The target was the CopZ zinc binding domain-containing protein from Oceanospirillales, possibly a single domain of it.

Target sequence: MTQCCKKPAPQRASIRCSACGGALQAVEARTLLHLLRAPFNQALVEQGYYFCANADCDRVYQGEDGCGYSREQLRLEVGQKSRDPKRMLCYCFDINLERVMAERAQCGESASRAFVVEQTGQGRCACEIRNPSGRCCLKEFPR

Starting minibinder: MSEELRERFERLKGIFEELKRKYGELSSDRELREMHHIIIDVERAIEAEEEPMEIRSRINFFELEIRRWKREIERKLS

Folding the sequences together gives this model.
Amino acid sequence: MTQCCKKPAPQRASIRCSACGGALQAVEARTLLHLLRAPFNQALVEQGYYFCANADCDRVYQGEDGCGYSREQLRLEVGQKSRDPKRMLCYCFDINLERVMAERAQCGESASRAFVVEQTGQGRCACEIRNPSGRCCLKEFPR
Amino acid sequence: MSEELRERFERLKGIFEELKRKYGELSSDRELREMHHIIIDVERAIEAEEEPMEIRSRINFFELEIRRWKREIERKLS
Repeated sequence: MTQCCKKPAPQRASIRCSACGGALQAVEARTLLHLLRAPFNQALVEQGYYFCANADCDRVYQGEDGCGYSREQLRLEVGQKSRDPKRMLCYCFDINLERVMAERAQCGESASRAFVVEQTGQGRCACEIRNPSGRCCLKEFPR
Repeated sequence: MSEELRERFERLKGIFEELKRKYGELSSDRELREMHHIIIDVERAIEAEEEPMEIRSRINFFELEIRRWKREIERKLS
């Protein structure tokens, strides 16, 4: 666990993960509040938060103050941090990579992907509280 | 699982259902679906007999989200 009680001298902020140097994506604090294990979600500082999508980096979230949260501190497996062929693609409808790839192999297309497209078009997703990135899961699908 | 946590959760579900009945038409399908997912997450944690701290954390989130949702309703009524 990295100590975050020391800040570097002020300079223009980089939108980069301090653990891996990769790019960060903004994410709402409510996503962290829901997906972090207790007690890590009990006293989130009011600030901007970011999601690190680098699959080889153990950090999932980083605050503006540089404090981070690792995969072990979330209450679910982070599919974006996994190379597992069974990794989660769509948290809203529990669709994993294995299912999508099997569908494509059998039929050339994924019925599961088509279902998610239809459901999200009807406003029936909950990605801000179900997806660790807080974003639409369709971008996680292969192709 | 403490009886206090279960009673608190049932109270919060009652508040949600009443607000949905009165103001559901002001809410998007997304907002209502999010609330249902939050409720399901609490129910699953209780059924799995997770640690009381984890169950309380999910109930706390449900309460915060009810308050957030109420503020959105009030904004639309003003």

All structures and binding effects described here were predicted computationally, not measured.

## Design 1

The binder substitutions H37Y and E54L were predicted to be severely damaging. H37 had rested against target A126 and R130, while E54 had touched target R37 and hydrogen-bonded to the backbone of A38, which a leucine side chain cannot do. No reliable complex emerged, so the cause was unclear.

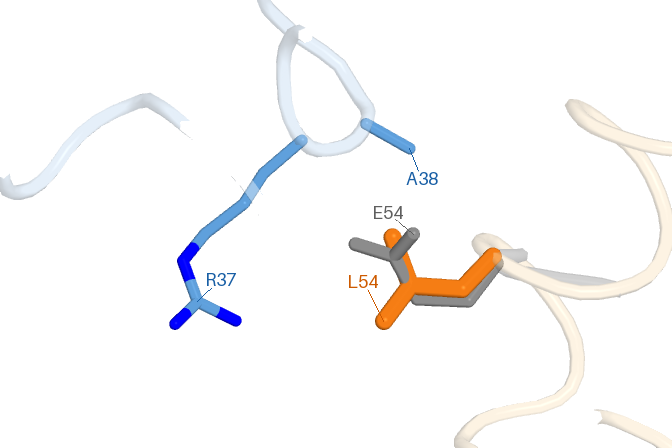
E54L laid onto the earlier pose near target R37 and A38, with the old side chain gray, the new one orange and target residues blue. Here and below, any dashes link polar atoms that lie close in one sampled model; the discussion ignores those that don't recur across predictions.

## Design 2

Pairing E54L with D41S was also expected to hurt badly. Binder D41 had made a hydrogen bond to target H34 and a salt bridge to target R75. The binding mode was again uncertain. Removing two carboxylates from beside an arginine-rich surface may have been costly.

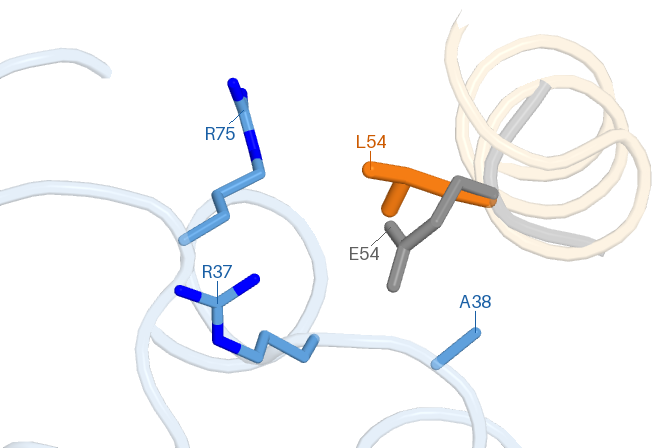
E54L laid onto the earlier pose beside target R37, A38 and R75.

## Design 3

H37N, R58Y and F61Y together were predicted to be highly damaging. Binder R58 had sat against the like-charged target R75, and F61 against target R30, L33, H34 and I129. The variant could not be placed with confidence, leaving all three substitutions suspect.

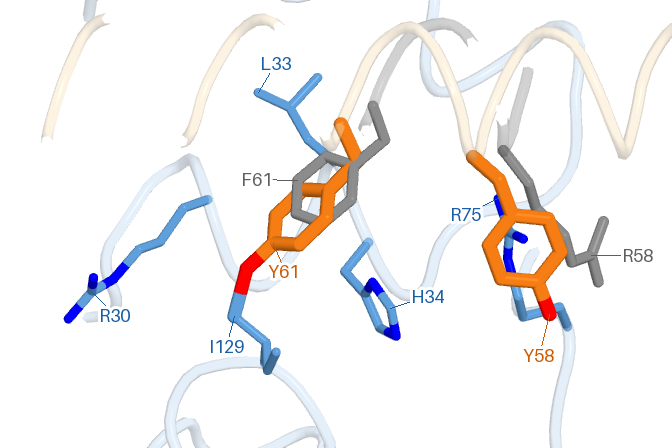
F61Y and R58Y with target R30, L33, H34, R75 and I129.

## Design 4

R30A with I38T was expected to hurt greatly. Binder R30 had bonded to target G123 through its backbone, which alanine could also do, and I38 had leaned on target I129. With no dependable complex to inspect, the loss went unexplained.

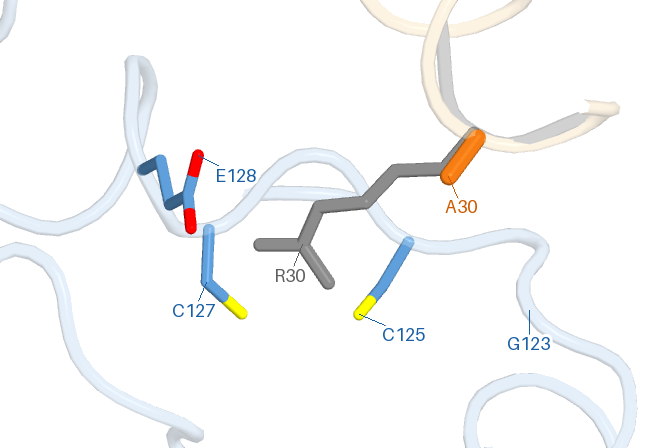
R30A near target G123, C125, C127 and E128.

## Design 5

The combination of R33D, M53Y and E65Y was predicted to be damaging. Binder R33 had stretched across target F93, R124 and C125, whereas the short aspartate reached only R124, albeit with a salt bridge. Y53 kept target A38 but lost P39, and Y65 traded a salt bridge to target R30 for a hydrogen bond to H34. The new polar contacts apparently did not repay these losses.

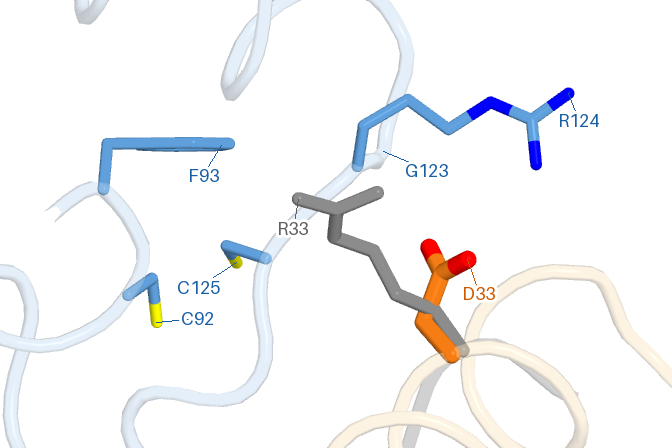
R33D with target C92, F93, G123, R124 and C125.

## Design 6

E34A and S57M were expected to hurt. Binder E34 had paired with target R30 and lain against A126 and I129, all of which alanine only grazed. M57 touched target A38, N41 and Q42 but gave up serine's hydrogen bond to N41. Either lost polar interaction could have mattered.

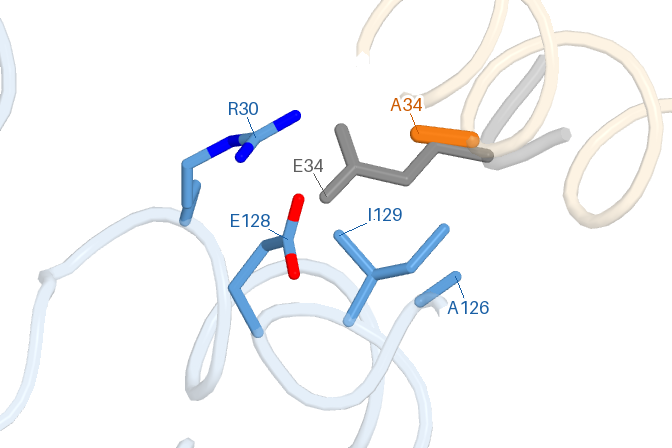
E34A with target R30, A126, E128 and I129.

## Design 7

D41F with E54K was predicted to be very damaging. The binder adopted a different pose, with F41 against target A111, A114 and F115, and K54 against target E109. As in design 2, both carboxylates were gone, suggesting that they helped hold the original arrangement.

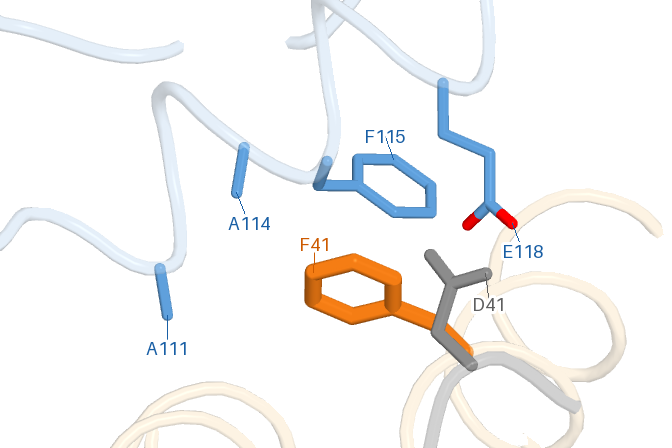
D41F with target A111, A114, F115 and E118, the old binder laid onto the new pose.

## Design 8

Introducing D29S, E34I and R58E was expected to hurt. Binder position 29 went from brushing the target to making no lasting contact. I34 lay against target E128 and I129 but could not pair with R30. E58 formed a salt bridge to target R75, yet binder D41 lost its own to that arginine and E54 lost its bond to target A38. The added charge may simply have displaced existing interactions.

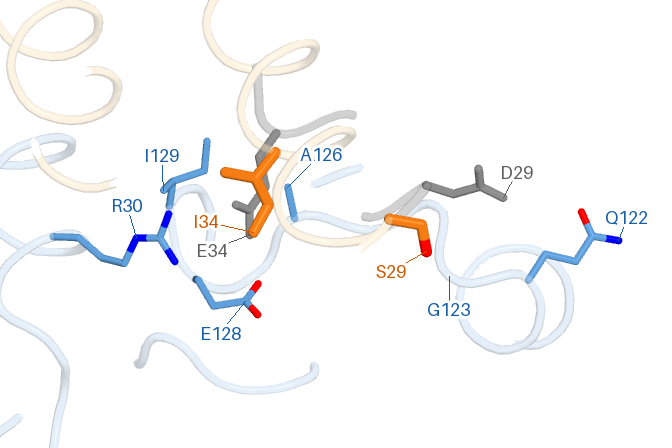
E34I and D29S with target R30, Q122, G123, A126, E128 and I129.

## Design 9

D29I, E34D and E65R were predicted to be strongly damaging, and gave no trustworthy complex. Binder D29 had been peripheral, but E34 and E65 had both paired with target R30. Shortening one and reversing the charge of the other plausibly undermined that pairing.

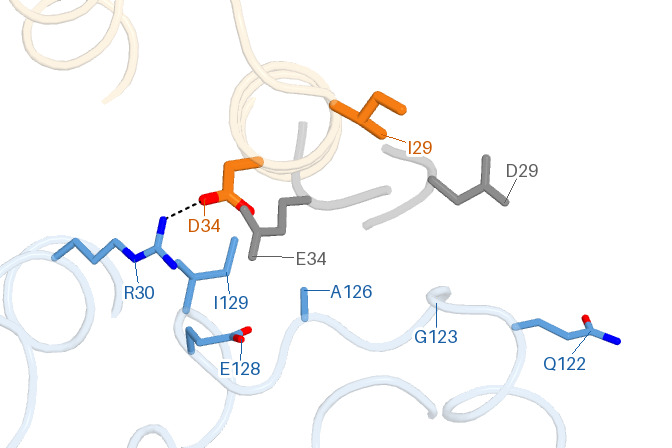
E34D and D29I with target R30, Q122, G123, A126, E128 and I129.

## Design 10

The aromatic pair E34Y and E54F was expected to hurt. Y34 reached target R30 with a hydrogen bond in place of a salt bridge. F54 moved against target R75 and dropped the bond to the A38 backbone, while binder D41 lost its salt bridge to R75. The rings seemed poor replacements for charge.

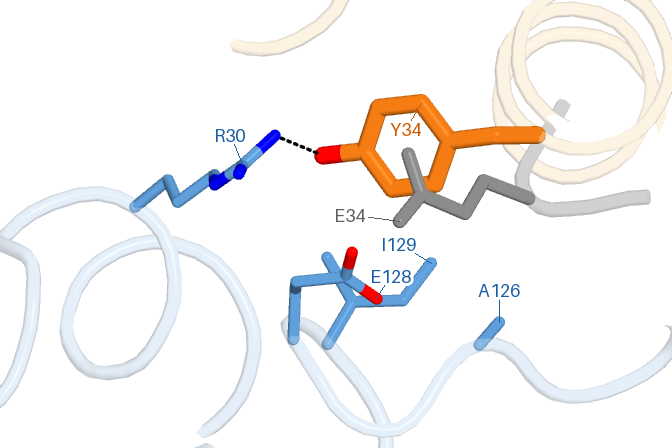
E34Y with target R30, A126, E128 and I129.

## Design 11

D29P with R30K was predicted to be advantageous, and this became the best design so far. P29 touched the target only lightly, as aspartate had, although proline can suit the start of a helix. K30 kept the backbone hydrogen bond to target G123 and added a salt bridge to target E128. That bridge was the likeliest benefit, but the substitutions were not separated.

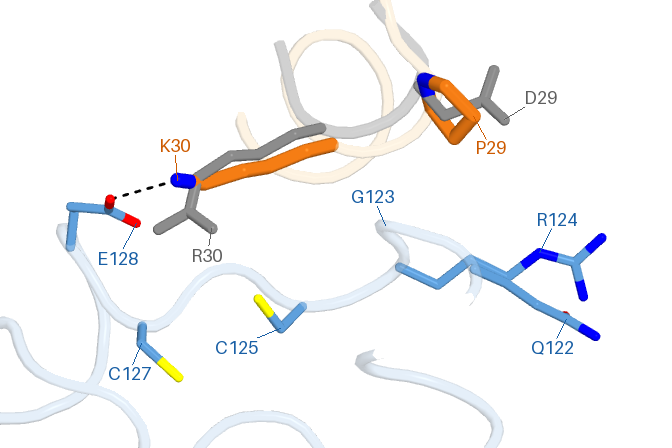
R30K and D29P with target Q122, G123, R124, C125, C127 and E128.

## Design 12

Adding R33M and R58M to design 11 was expected to help, and both were carried forward. Binder R33 had been hydrogen-bonded to the backbones of target C92 and R124; methionine gave up those bonds but stayed against R124. M58 kept contact with target R75 without the like-charge repulsion. Both exchanges removed positive charge near target arginines, which probably outweighed the lost bonds.

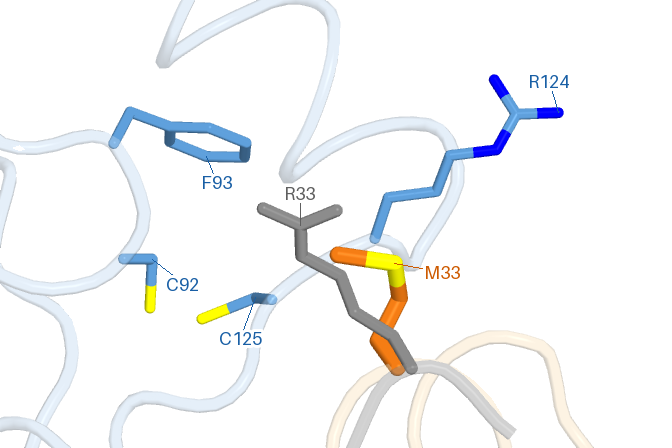
R33M with target C92, F93, R124 and C125.

## Design 13

E34I, H37F and M58R were predicted to be tolerated, with essentially no net change, so design 12 remained the best design so far. F37 added target C125 to histidine's contacts with C92, A126 and R130. I34 lost the salt bridge to target R30, though binder E31 supplied one, and R58 again faced target R75. Gains and losses may have cancelled.

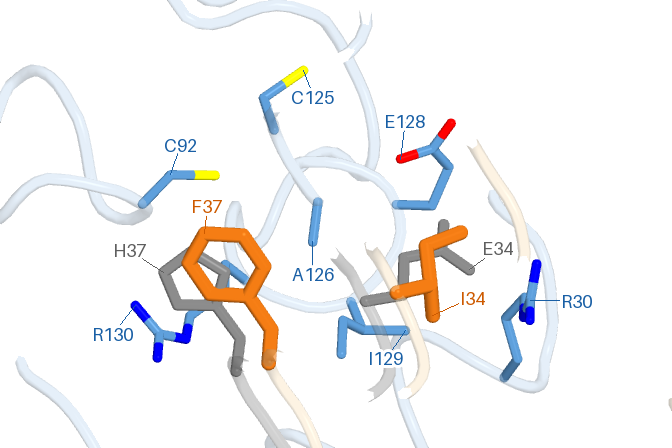
H37F and E34I with target R30, C92, C125, A126, E128, I129 and R130.

## Design 14

M33W, S57N and E65D were expected to hurt substantially. W33 covered target F93 and C125 as well as R124, N57 kept the hydrogen bond to target N41, and D65 still paired with target R30. Binder D41 did lose hold of target H34, but the contacts hardly explained so large a setback.

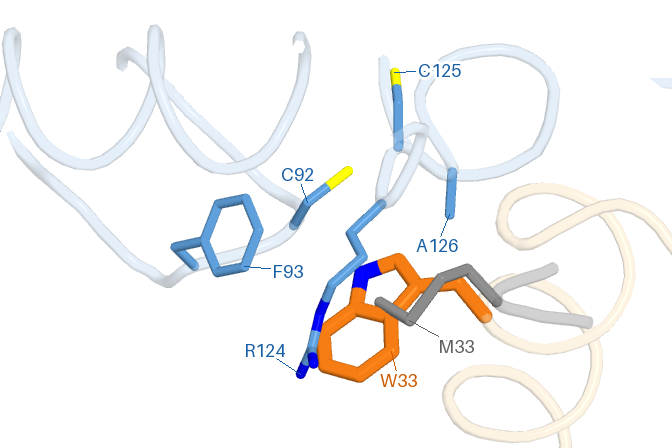
M33W with target C92, F93, R124, C125 and A126.

## Design 15

Made on design 12, H37F, I38A and F61I were predicted to be advantageous, giving a new best design so far. F37 occupied histidine's place against target C92, A126 and R130, and neighbouring binder M33 gained contact with target C92 and C125. A38 let go of target I129, and I61 kept only target L33 and H34. Trimming those two side chains may have let the hydrophobic pair at 33 and 37 settle better, though no single substitution could be credited.

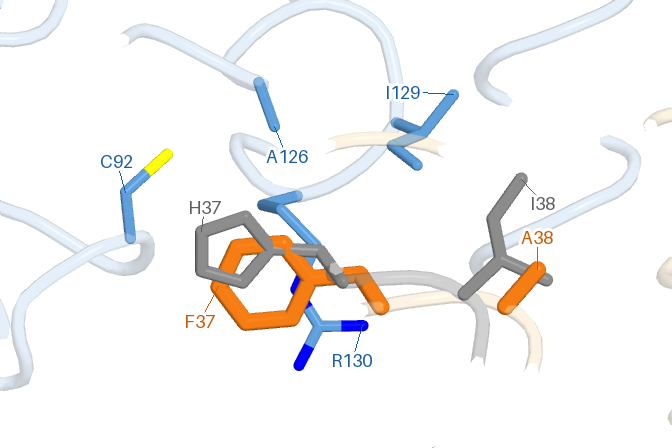
H37F and I38A with target C92, A126, I129 and R130.

## Design 16

P29Y, E54D and E65P were predicted to be severely damaging relative to design 15. Y29 gained a hydrogen bond to target R124. However, the shorter D54 lacked the salt bridge that E54 now made to target R75, and P65 abandoned target R30 and H34. A proline within that helix probably also strained it.

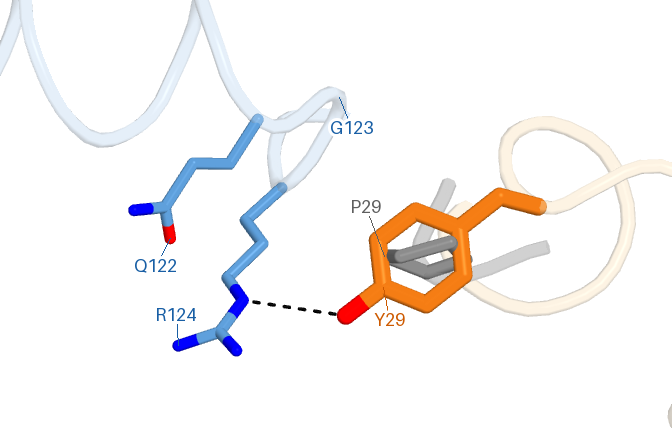
P29Y with target Q122, G123 and R124.

## Design 17

E65R with R68M was expected to hurt considerably. R65 kept a hydrogen bond to target H34 but replaced attraction to target R30 with repulsion. M68 removed another like-charge encounter with R30, but lost steady contact altogether. The charge reversal, shared with design 9, was the more likely culprit.

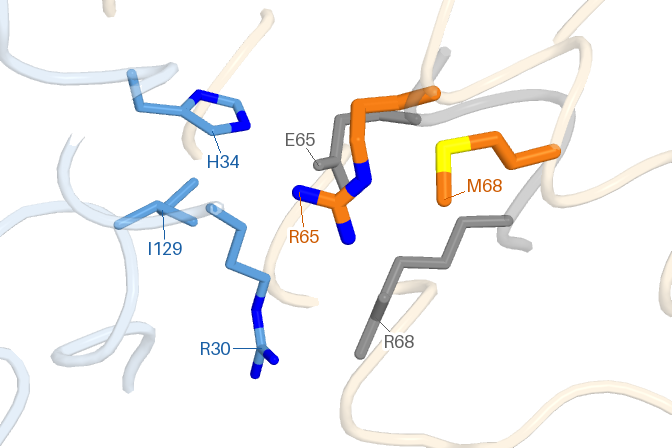
E65R and R68M with target R30, H34 and I129.

## Design 18

E54N and E65S were predicted to be highly damaging. N54 preserved the hydrogen bond to the target A38 backbone but not the salt bridge to R75. S65 lost target R30 and only skimmed H34. Polarity alone appeared insufficient without the glutamates' charge and reach.

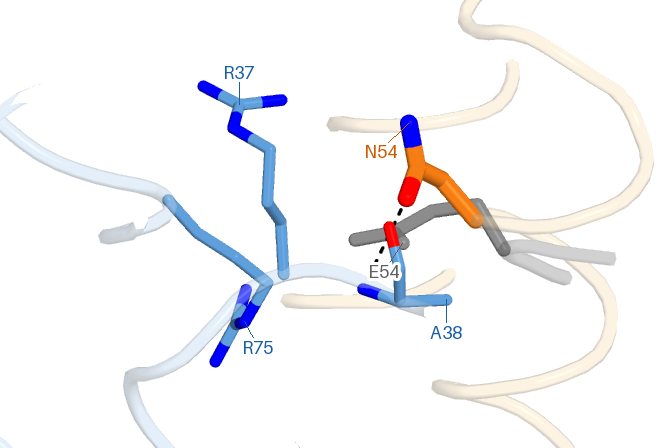
E54N with target R37, A38 and R75.

## Design 19

M33E with S57Q was expected to hurt. Binder M33 had spanned target C92, F93, R124 and C125, whereas glutamate merely brushed the last two. Q57 kept the hydrogen bond to target N41 and added contacts with its backbone, A38 and Q42. These seemingly could not offset the lost hydrophobic contact, echoing the aspartate at 33 in design 5.

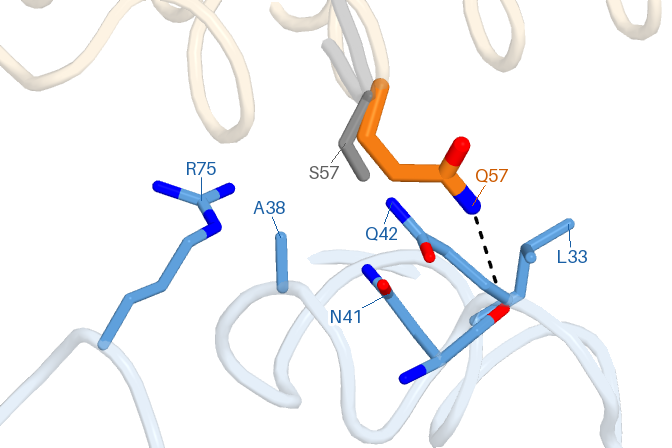
S57Q with target L33, A38, N41, Q42 and R75.

## What the target wants

The best design overall was design 15, carrying D29P, R30K, R33M, H37F, I38A, R58M and F61I. It had a confidently modelled interface and was predicted to be a large improvement on the start.

Final sequence: MSEELRERFERLKGIFEELKRKYGELSSPKELMEMHFAIIDVERAIEAEEEPMEIRSMINIFELEIRRWKREIERKLS

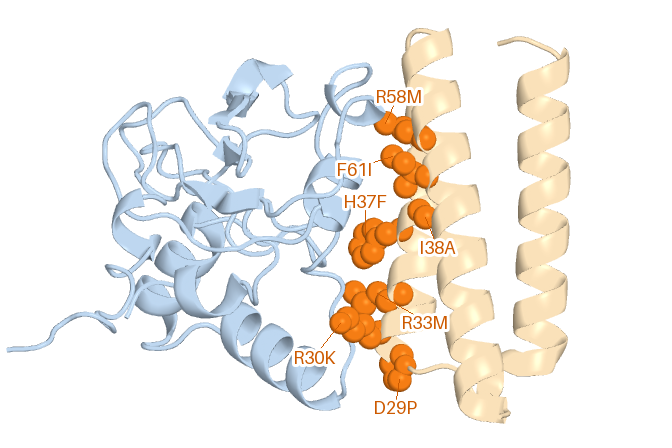
The final complex, with the target pale blue, the binder pale orange and side chains that differ from the start as orange spheres.

Because substitutions always came in groups, the preferences at individual positions remained inferences. On the binder's second helix, the predictions favored methionine at 33 and phenylalanine at 37, covering the target patch around C92, F93 and R124 to A126. Lysine at 30 suited target E128, and proline was accommodated at 29. Designs with an acid or tryptophan at 33, or tyrosine or asparagine at 37, fared worse.

Toward the target's arginines, the predictions favored acidic binder residues: E54 for R75, E65 for R30, and D41 for R75 or, in the best design, R130. Every design replacing one of these lost ground, even with aspartate in place of glutamate. Binder E34 also paired with target R30, although isoleucine there was tolerated in one combination.

Elsewhere on the binder, the predictions favored modest side chains: serine at 57 to bond with target N41, uncharged methionine at 58 beside target R75, and alanine at 38 together with isoleucine at 61. They argued against enlarging 57, placing positive charge at 54 or 65, and trading the binder's salt bridges for bulk.